# Tuning a minibinder against a DUF6096 family protein

The starting design is an 81-residue minibinder that lays its first helix against a DUF6096 family protein from Eubacteriales, with a smaller contribution from its second helix.

Target: MNYTKFNVGEKELKLRLDTKNTVALEKVLGTNPVNELMKCAGGQMPSFDFISATLHASLQKFEHGYTMQKVYDLMDEAIEEGKDLADFIPMLMDVFQVSGLLPKEDKDQDPKLTLVKE

Starting design: MRRRRRRRRRRRRRRMIRKLRRWYDIMVYFFRLMYRRYLRMIEEHPEDKEEIEEEFEEFYEKFKKGVREILRLIRELEREE

Folding the sequences together gives this model.
Amino acid sequence: MNYTKFNVGEKELKLRLDTKNTVALEKVLGTNPVNELMKCAGGQMPSFDFISATLHASLQKFEHGYTMQKVYDLMDEAIEEGKDLADFIPMLMDVFQVSGLLPKEDKDQDPKLTLVKE
Amino acid sequence: MRRRRRRRRRRRRRRMIRKLRRWYDIMVYFFRLMYRRYLRMIEEHPEDKEEIEEEFEEFYEKFKKGVREILRLIRELEREE
């Protein structure tokens, strides 16, 4: 599957970062989008600015007419439907995987996480 | 009246525990992806190995600290029930 599905209300939107929109996103963020996700390492959720800009860039390949304001409206609609802001993060990570910015997860070859003891 | 207030507090507490567990799962998923990225970077850019390892070690220490805090908060909320 070459895109991530984003369902809001009765809409089913297709998300993917192509090269053009990845470059545009980097300019808006001032850094590589993967670096922005790395800030989550300490358990802090990424900013609304990062989430909305990434969602906006991810809509441009397959969808039409999504300005930043309409992206804010989409996020508000999703939240009103009961989504947590944290729910956007796994969706964006899947966008990065289908777009080639992150490798796809392979649980058979990934090391088992030795969870923090003490 | 008092019974309703206790039920509302218990529901809020359980909801918070569920949100923290979901965030924990998200962090673990993110770690798995970043670990695979780290391995790929080492393989593709062996000339930068030392820098790549240092960056990942910093990320991993922050990740461990974040997970510890989330688990601590979950345990505290579970004791209050």
């Amino acid at each position: 599957m070459n895109y991530t599905k984003f369902n809001v209300g009765e809409k089913e939107l297709k998300l993917r970062l192509d090269t053009k929109n990845t470059v545009a996103l980097e300019k808006v963020l001032g850094t590589n989008p993967v670096n922005e996700l790395m800030k989550c390492a300490g358990g802090q959720m990424p900013s609304f600015d990062f989430i909305s800009a990434t969602l906006h860039a991810s809509l441009q390949k397959f969808e039409h007419g999504y300005t930043m304001q309409k992206v804010y409206d989409l996020m508000d609609e999703a939240i009103e439907e009961g989504k947590d802001l944290a729910d956007f993060i796994p969706m964006l990570m899947d966008v990065f995987q289908v777009s080639g910015l992150l490798p796809k997860e392979d649980k058979d070859q990934d090391p088992k996480l030795t969870l923090v003891k003490e | 009246m008092r019974r309703r207030r206790r039920r509302r507090r218990r529901r809020r507490r359980r909801r918070m525990i569920r949100k923290l567990r979901r965030w924990y799962d998200i962090m673990v998923y993110f770690f798995r992806l970043m670990y695979r990225r780290y391995l790929r970077m080492i393989e593709e850019h062996p000339e930068d190995k030392e820098e790549i390892e240092e960056e990942f070690e910093e990320f991993y220490e922050k990740f461990k600290k974040g997970v510890r805090e989330i688990l601590r908060l979950i345990r505290e909320l579970e004791r209050e029930e």

The binder's Trp23, Ile26, Phe30 and Leu33 cover a largely nonpolar, methionine-rich surface, flanked by salt bridges to the target's Asp87 and Glu105. All structures and binding outcomes here are computed, not measured. Each trial mutates the running best, initially this design.

## 1. R32W+L33N

The binder's Arg32 pairs with target Glu105, while Leu33 rests against the target's Met93, Gln97, Leu102 and Glu105. What happens with tryptophan and asparagine in their places?

Predicted affinity falls, and the variant cannot be placed reliably. Losing either the charge pair or the nonpolar packing could be responsible.

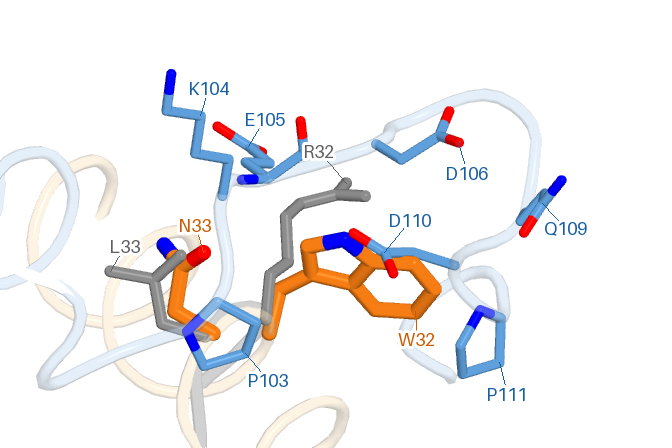
R32W+L33N overlaid on the earlier pose, with old side chains gray, new ones orange, and target residues including Pro103 and Glu105 blue. These views use one predicted model apiece and draw its polar contacts as dashes; a bond that most other predictions lack is treated as absent in the text.

## 2. Y29A+R37T

Binder Tyr29 touches target Met93 and Glu105 and hydrogen-bonds to Gln97; binder Arg37 only grazes the target. Can both be shortened?

The predicted effect is negative. No dependable pose emerges, and neither mutation can be singled out.

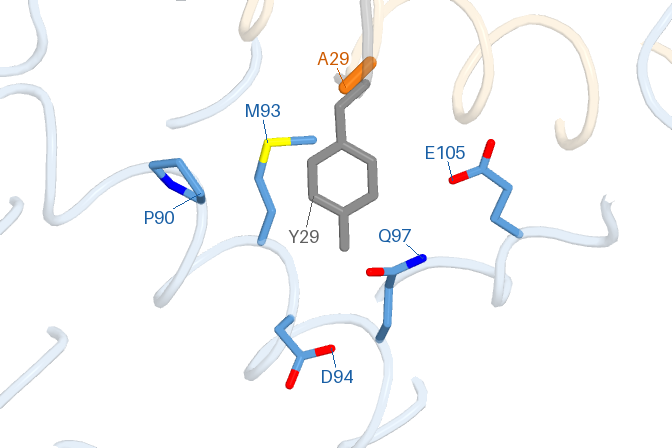
Y29A beside target Met93, Gln97 and Glu105.

## 3. K19E+E55S

Binder Lys19 brushes target Asp84, while Glu55, on helix 2, has no lasting target contact. What if the first charge is reversed and the second removed?

This variant is expected to be a weaker binder. Its placement is uncertain, but Asp84 might repel the new glutamate.

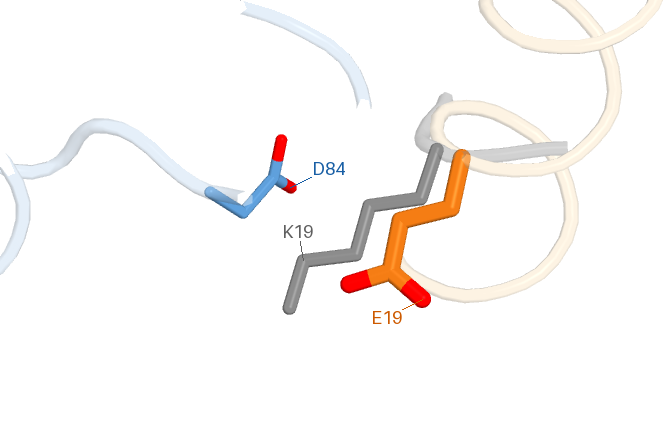
K19E near target Asp84.

## 4. M27I+I52Y

Binder Met27 lies against target Gly43, and binder Ile52 does not consistently reach the target. How do isoleucine and tyrosine fare?

The modelled interface deteriorates, leaving no trustworthy contacts. A branched residue may fit poorly against Gly43, or the tyrosine may disturb helix 2.

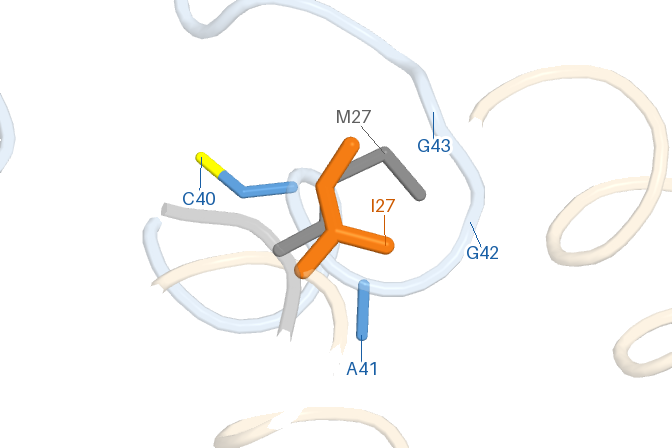
M27I with target Cys40 through Gly43.

## 5. R22T+G66S

Binder Arg22 forms a salt bridge with target Asp87, and binder Gly66 skims target Gly42. What do two small hydroxyl side chains do here?

Predicted affinity stays about level, so neither is kept. Although the pose is unresolved, this suggests that the salt bridge is dispensable.

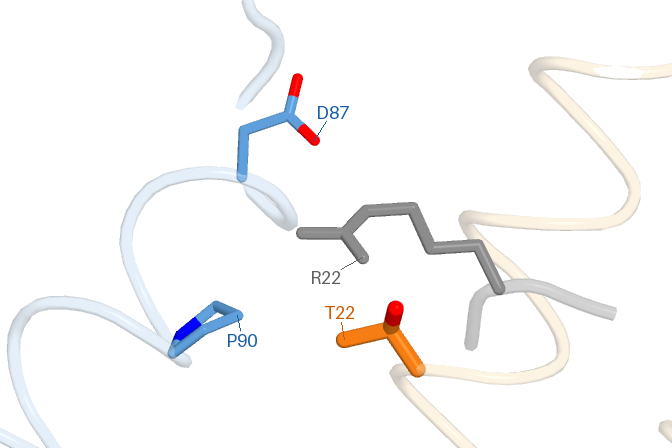
R22T beside target Asp87 and Pro90.

## 6. I26F+Y29F

Binder Ile26 sits against target Ala86, Ile89 and Pro90, one turn from Tyr29 and its hydrogen bond to target Gln97. What if both become phenylalanine?

Predicted affinity falls, with no clear binding arrangement. The ring may crowd position 26, though the missing tyrosine hydroxyl could also matter.

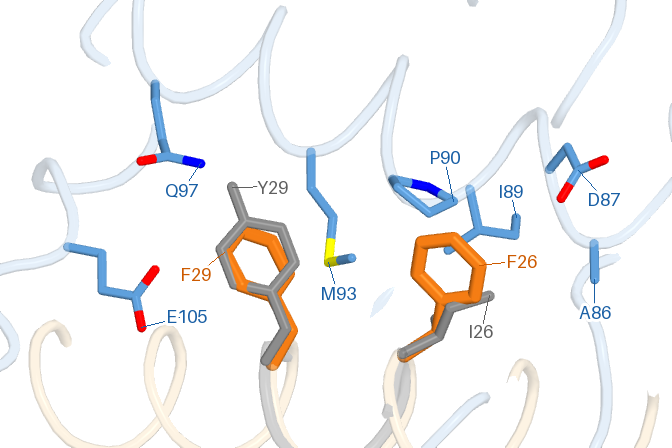
I26F+Y29F overlaid on the earlier pose, with target Ile89, Pro90, Met93 and Gln97.

## 7. I26L

Leucine has the same size as the binder's Ile26 but branches farther from the backbone. How does it suit target Ala86, Ile89 and Pro90?

The predicted effect is negative. The new contacts are uncertain, but this lone mutation suggests that shape matters here beyond hydrophobicity.

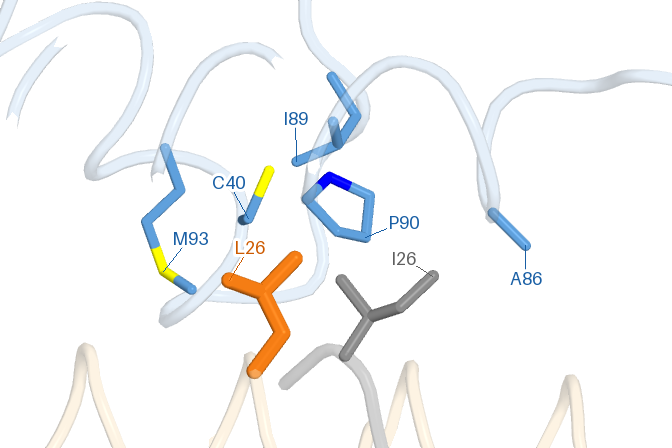
I26L among target Ala86, Ile89 and Pro90.

## 8. F30W

Binder Phe30 nestles among target Leu37, Met38, Cys40 and Met93. What does a larger ring do?

The modelled interface deteriorates, and no convincing pose remains. Tryptophan is probably too bulky for this nonpolar patch.

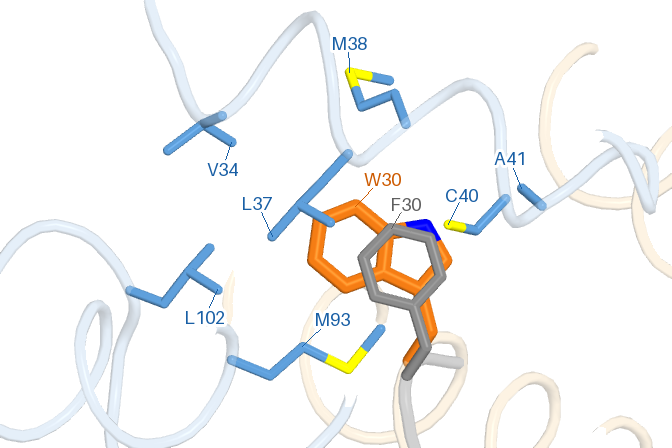
F30W with target Leu37, Met38, Cys40 and Met93.

## 9. R36Y

Binder Arg36 leans on Pro103 and Asp106 in a target loop. Does exchanging its charge for an aromatic ring matter?

The predicted effect is roughly neutral, and arginine stays. The variant's placement is unsure, but the charge appears unnecessary.

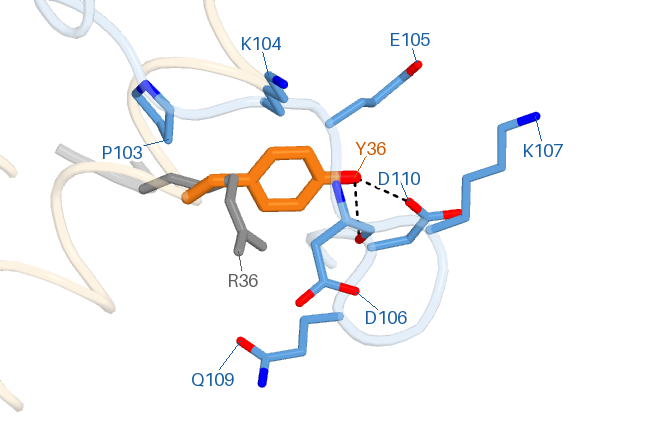
R36Y beside target Pro103 and Asp106.

## 10. Y29N

Binder Tyr29 reaches target Met93, Gln97 and Glu105. What happens when it alone becomes asparagine?

Predicted affinity is about unchanged, and the mutation is not kept. Asn29 retains only the Met93 contact, and binder Phe30 loses touch with target Cys40. The ring and its hydrogen bond thus seem less important than trials 2 and 6 might suggest.

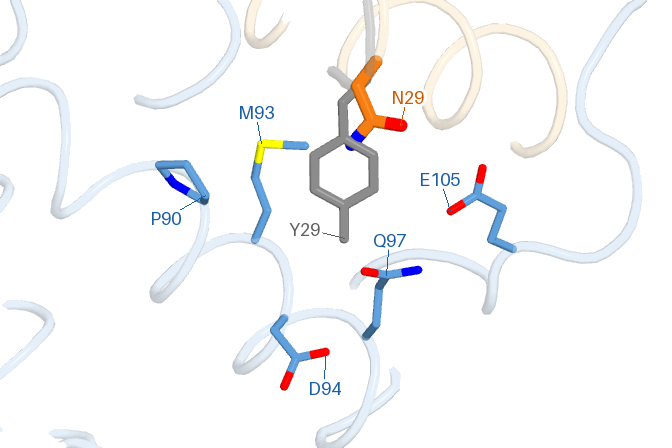
Y29N with target Met93, Gln97 and Glu105.

## 11. E55Q+K62G

On binder helix 2, Glu55 has no regular target partner, and Lys62 lightly meets target Ala41 and Gly42. What follows from removing both charges?

A weaker binder is expected, with no settled pose. The sparse original contacts do not explain this; glycine may destabilize the helix.

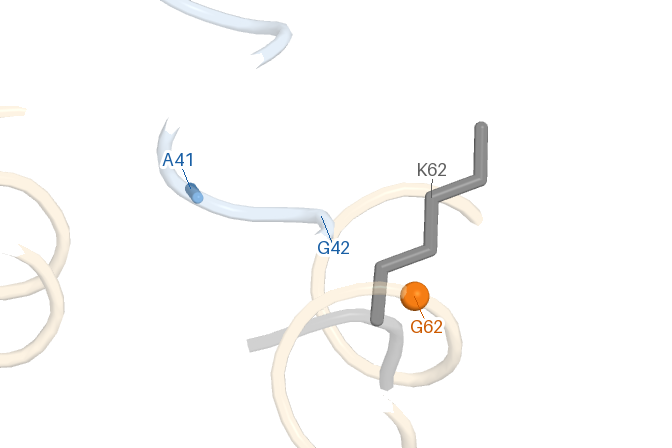
K62G near target Ala41 and Gly42.

## 12. F31V+R32K

Binder Phe31 makes no persistent target contact, while its neighbor Arg32 pairs with target Glu105. How do valine and lysine compare?

Predicted affinity holds about steady, and the running best stands. Lysine could preserve the charge pair, but the pose is too uncertain to tell.

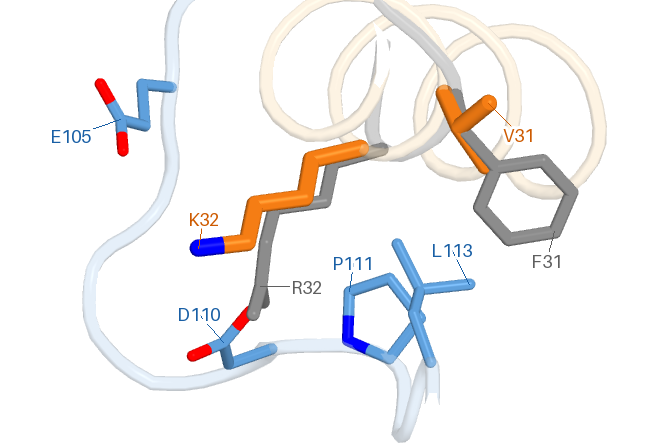
F31V+R32K with target Glu105, Pro111 and Leu113.

## 13. W23N+L33N

Binder Trp23 covers target Gly43, Met45 and Ile89 and hydrogen-bonds to the Gly43 backbone. Binder Leu33 meets the patch around target Met93 and Leu102. Can asparagine serve at both positions?

The modelled interface deteriorates, and the variant finds no definite placement. Lost nonpolar packing is a plausible cause. L33N also appears in trial 1, but is never tested alone.

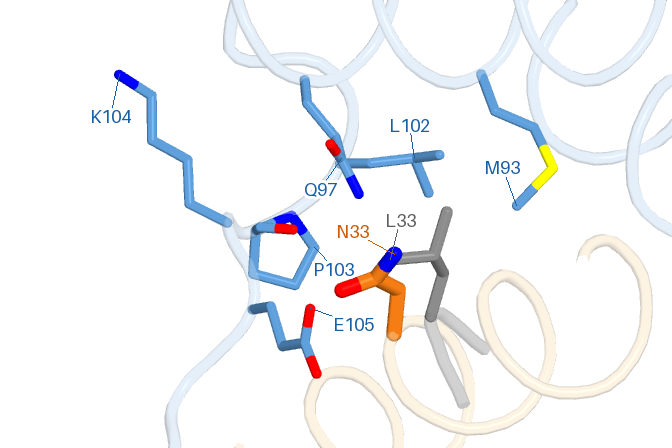
L33N beside target Met93, Gln97 and Leu102.

## 14. Y24M+M34F

Binder Tyr24 grazes target Leu115, and binder Met34 rests on target Met38. What do methionine and phenylalanine bring?

The predicted effect is about neutral, so neither is adopted. No firm contacts can be read, though phenylalanine may simply replace one nonpolar surface with another.

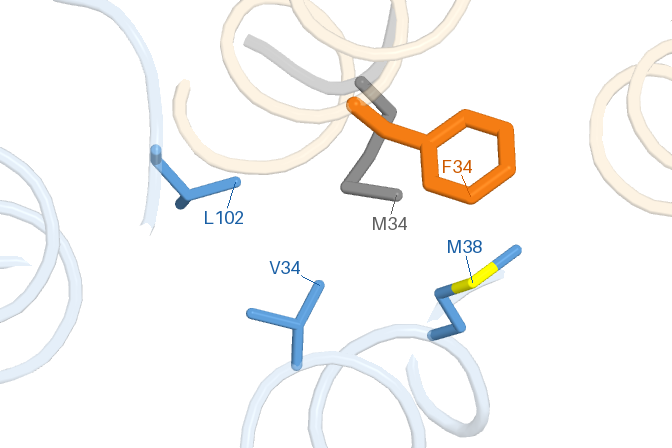
M34F overlaid on the earlier pose, with target Val34, Met38 and Leu102.

## 15. I26T+F59T

Binder Ile26 contacts target Ala86, Ile89 and Pro90, while Phe59, on helix 2, contacts target Ala41. What if both become threonine?

Predicted affinity rises sharply, and this becomes the running best. Thr26 now lies against target Cys40, and Thr59 still meets Ala41. Binder Lys19 gains a salt bridge to target Asp87, packing against Ala86 and a hydrogen bond to the Gly82 backbone.

Threonine keeps isoleucine's branch near the backbone with less bulk, and smaller residues at both sites may let the helices settle differently. Neither mutation can take the credit alone.

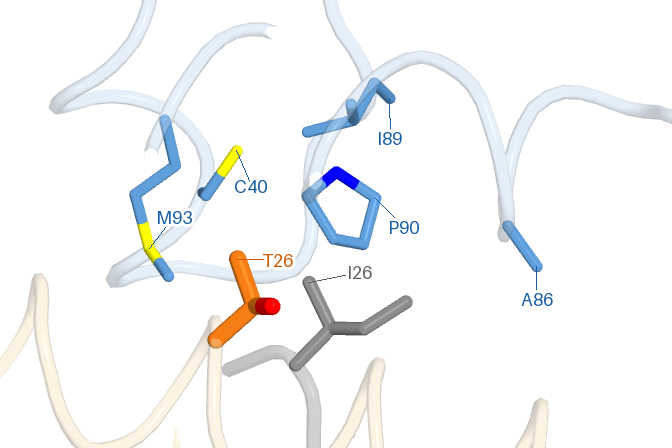
I26T among target Cys40, Ala86, Ile89 and Pro90.

## 16. M34A

In the new running best, Met34 still rests on target Met38. What does trimming it to a methyl group do?

The modelled interface improves, and the mutation is carried forward. Ala34 only brushes target Met38 and Ala41, so added packing does not explain the gain. Alanine may stabilize the helix or ease crowding, although phenylalanine appears tolerated in the earlier background of trial 14.

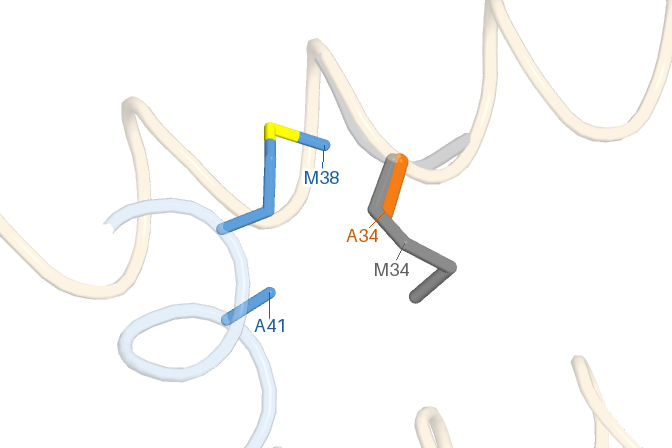
M34A beside target Met38 and Ala41.

## 17. R22S+F63H

Binder Arg22 now pairs with target Asp87 and touches Pro90, while binder Phe63 lies against target Ala41 and Leu115. How do serine and histidine fare?

The predicted effect is positive, and both are kept. Ser22 scarcely reaches Pro90, and His63 hydrogen-bonds to the Ala41 backbone. A polar ring may suit this backbone, and losing the salt bridge seems affordable, as in trial 5, but the two contributions cannot be separated.

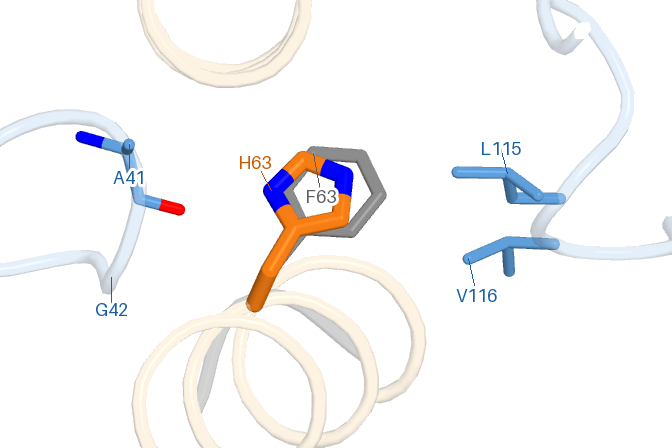
F63H with target Ala41, Gly42, Leu115 and Val116.

## What this target wants

The overall best carries R22S+I26T+M34A+F59T+F63H. Its interface is confidently modelled, and it is expected to be a far stronger binder than the starting design.

Final design: MRRRRRRRRRRRRRRMIRKLRSWYDTMVYFFRLAYRRYLRMIEEHPEDKEEIEEEFEETYEKHKKGVREILRLIRELEREE

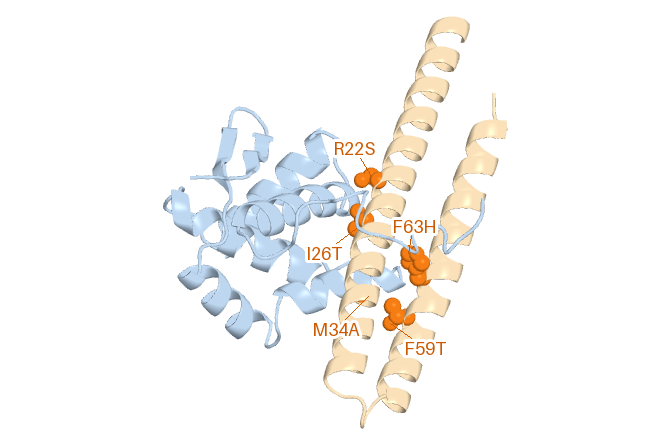
The final complex, with the target pale blue, the binder pale orange and mutated side chains as orange spheres.

The predictions favor a nonpolar core on helix 1. Phe30 sits among the target's Leu37, Met38, Cys40 and Met93, flanked by Trp23 against target Gly43 and Met45, Met27 against target Gly43, and Leu33 against target Met38 and Pro103. At the edge, they favor a positive Lys19, which ends up pairing with target Asp84 and Asp87.

Around that core, the predictions prefer smaller side chains: alanine at 34, threonines together at 26 and 59, and serine at 22 combined with a hydrogen-bonding histidine at 63.

They disfavor leucine at 26 and tryptophan at 30. On the less direct evidence of paired mutations, they also discourage an acid at 19, asparagine at 23 or 33, phenylalanine at 26, isoleucine at 27 and glycine at 62.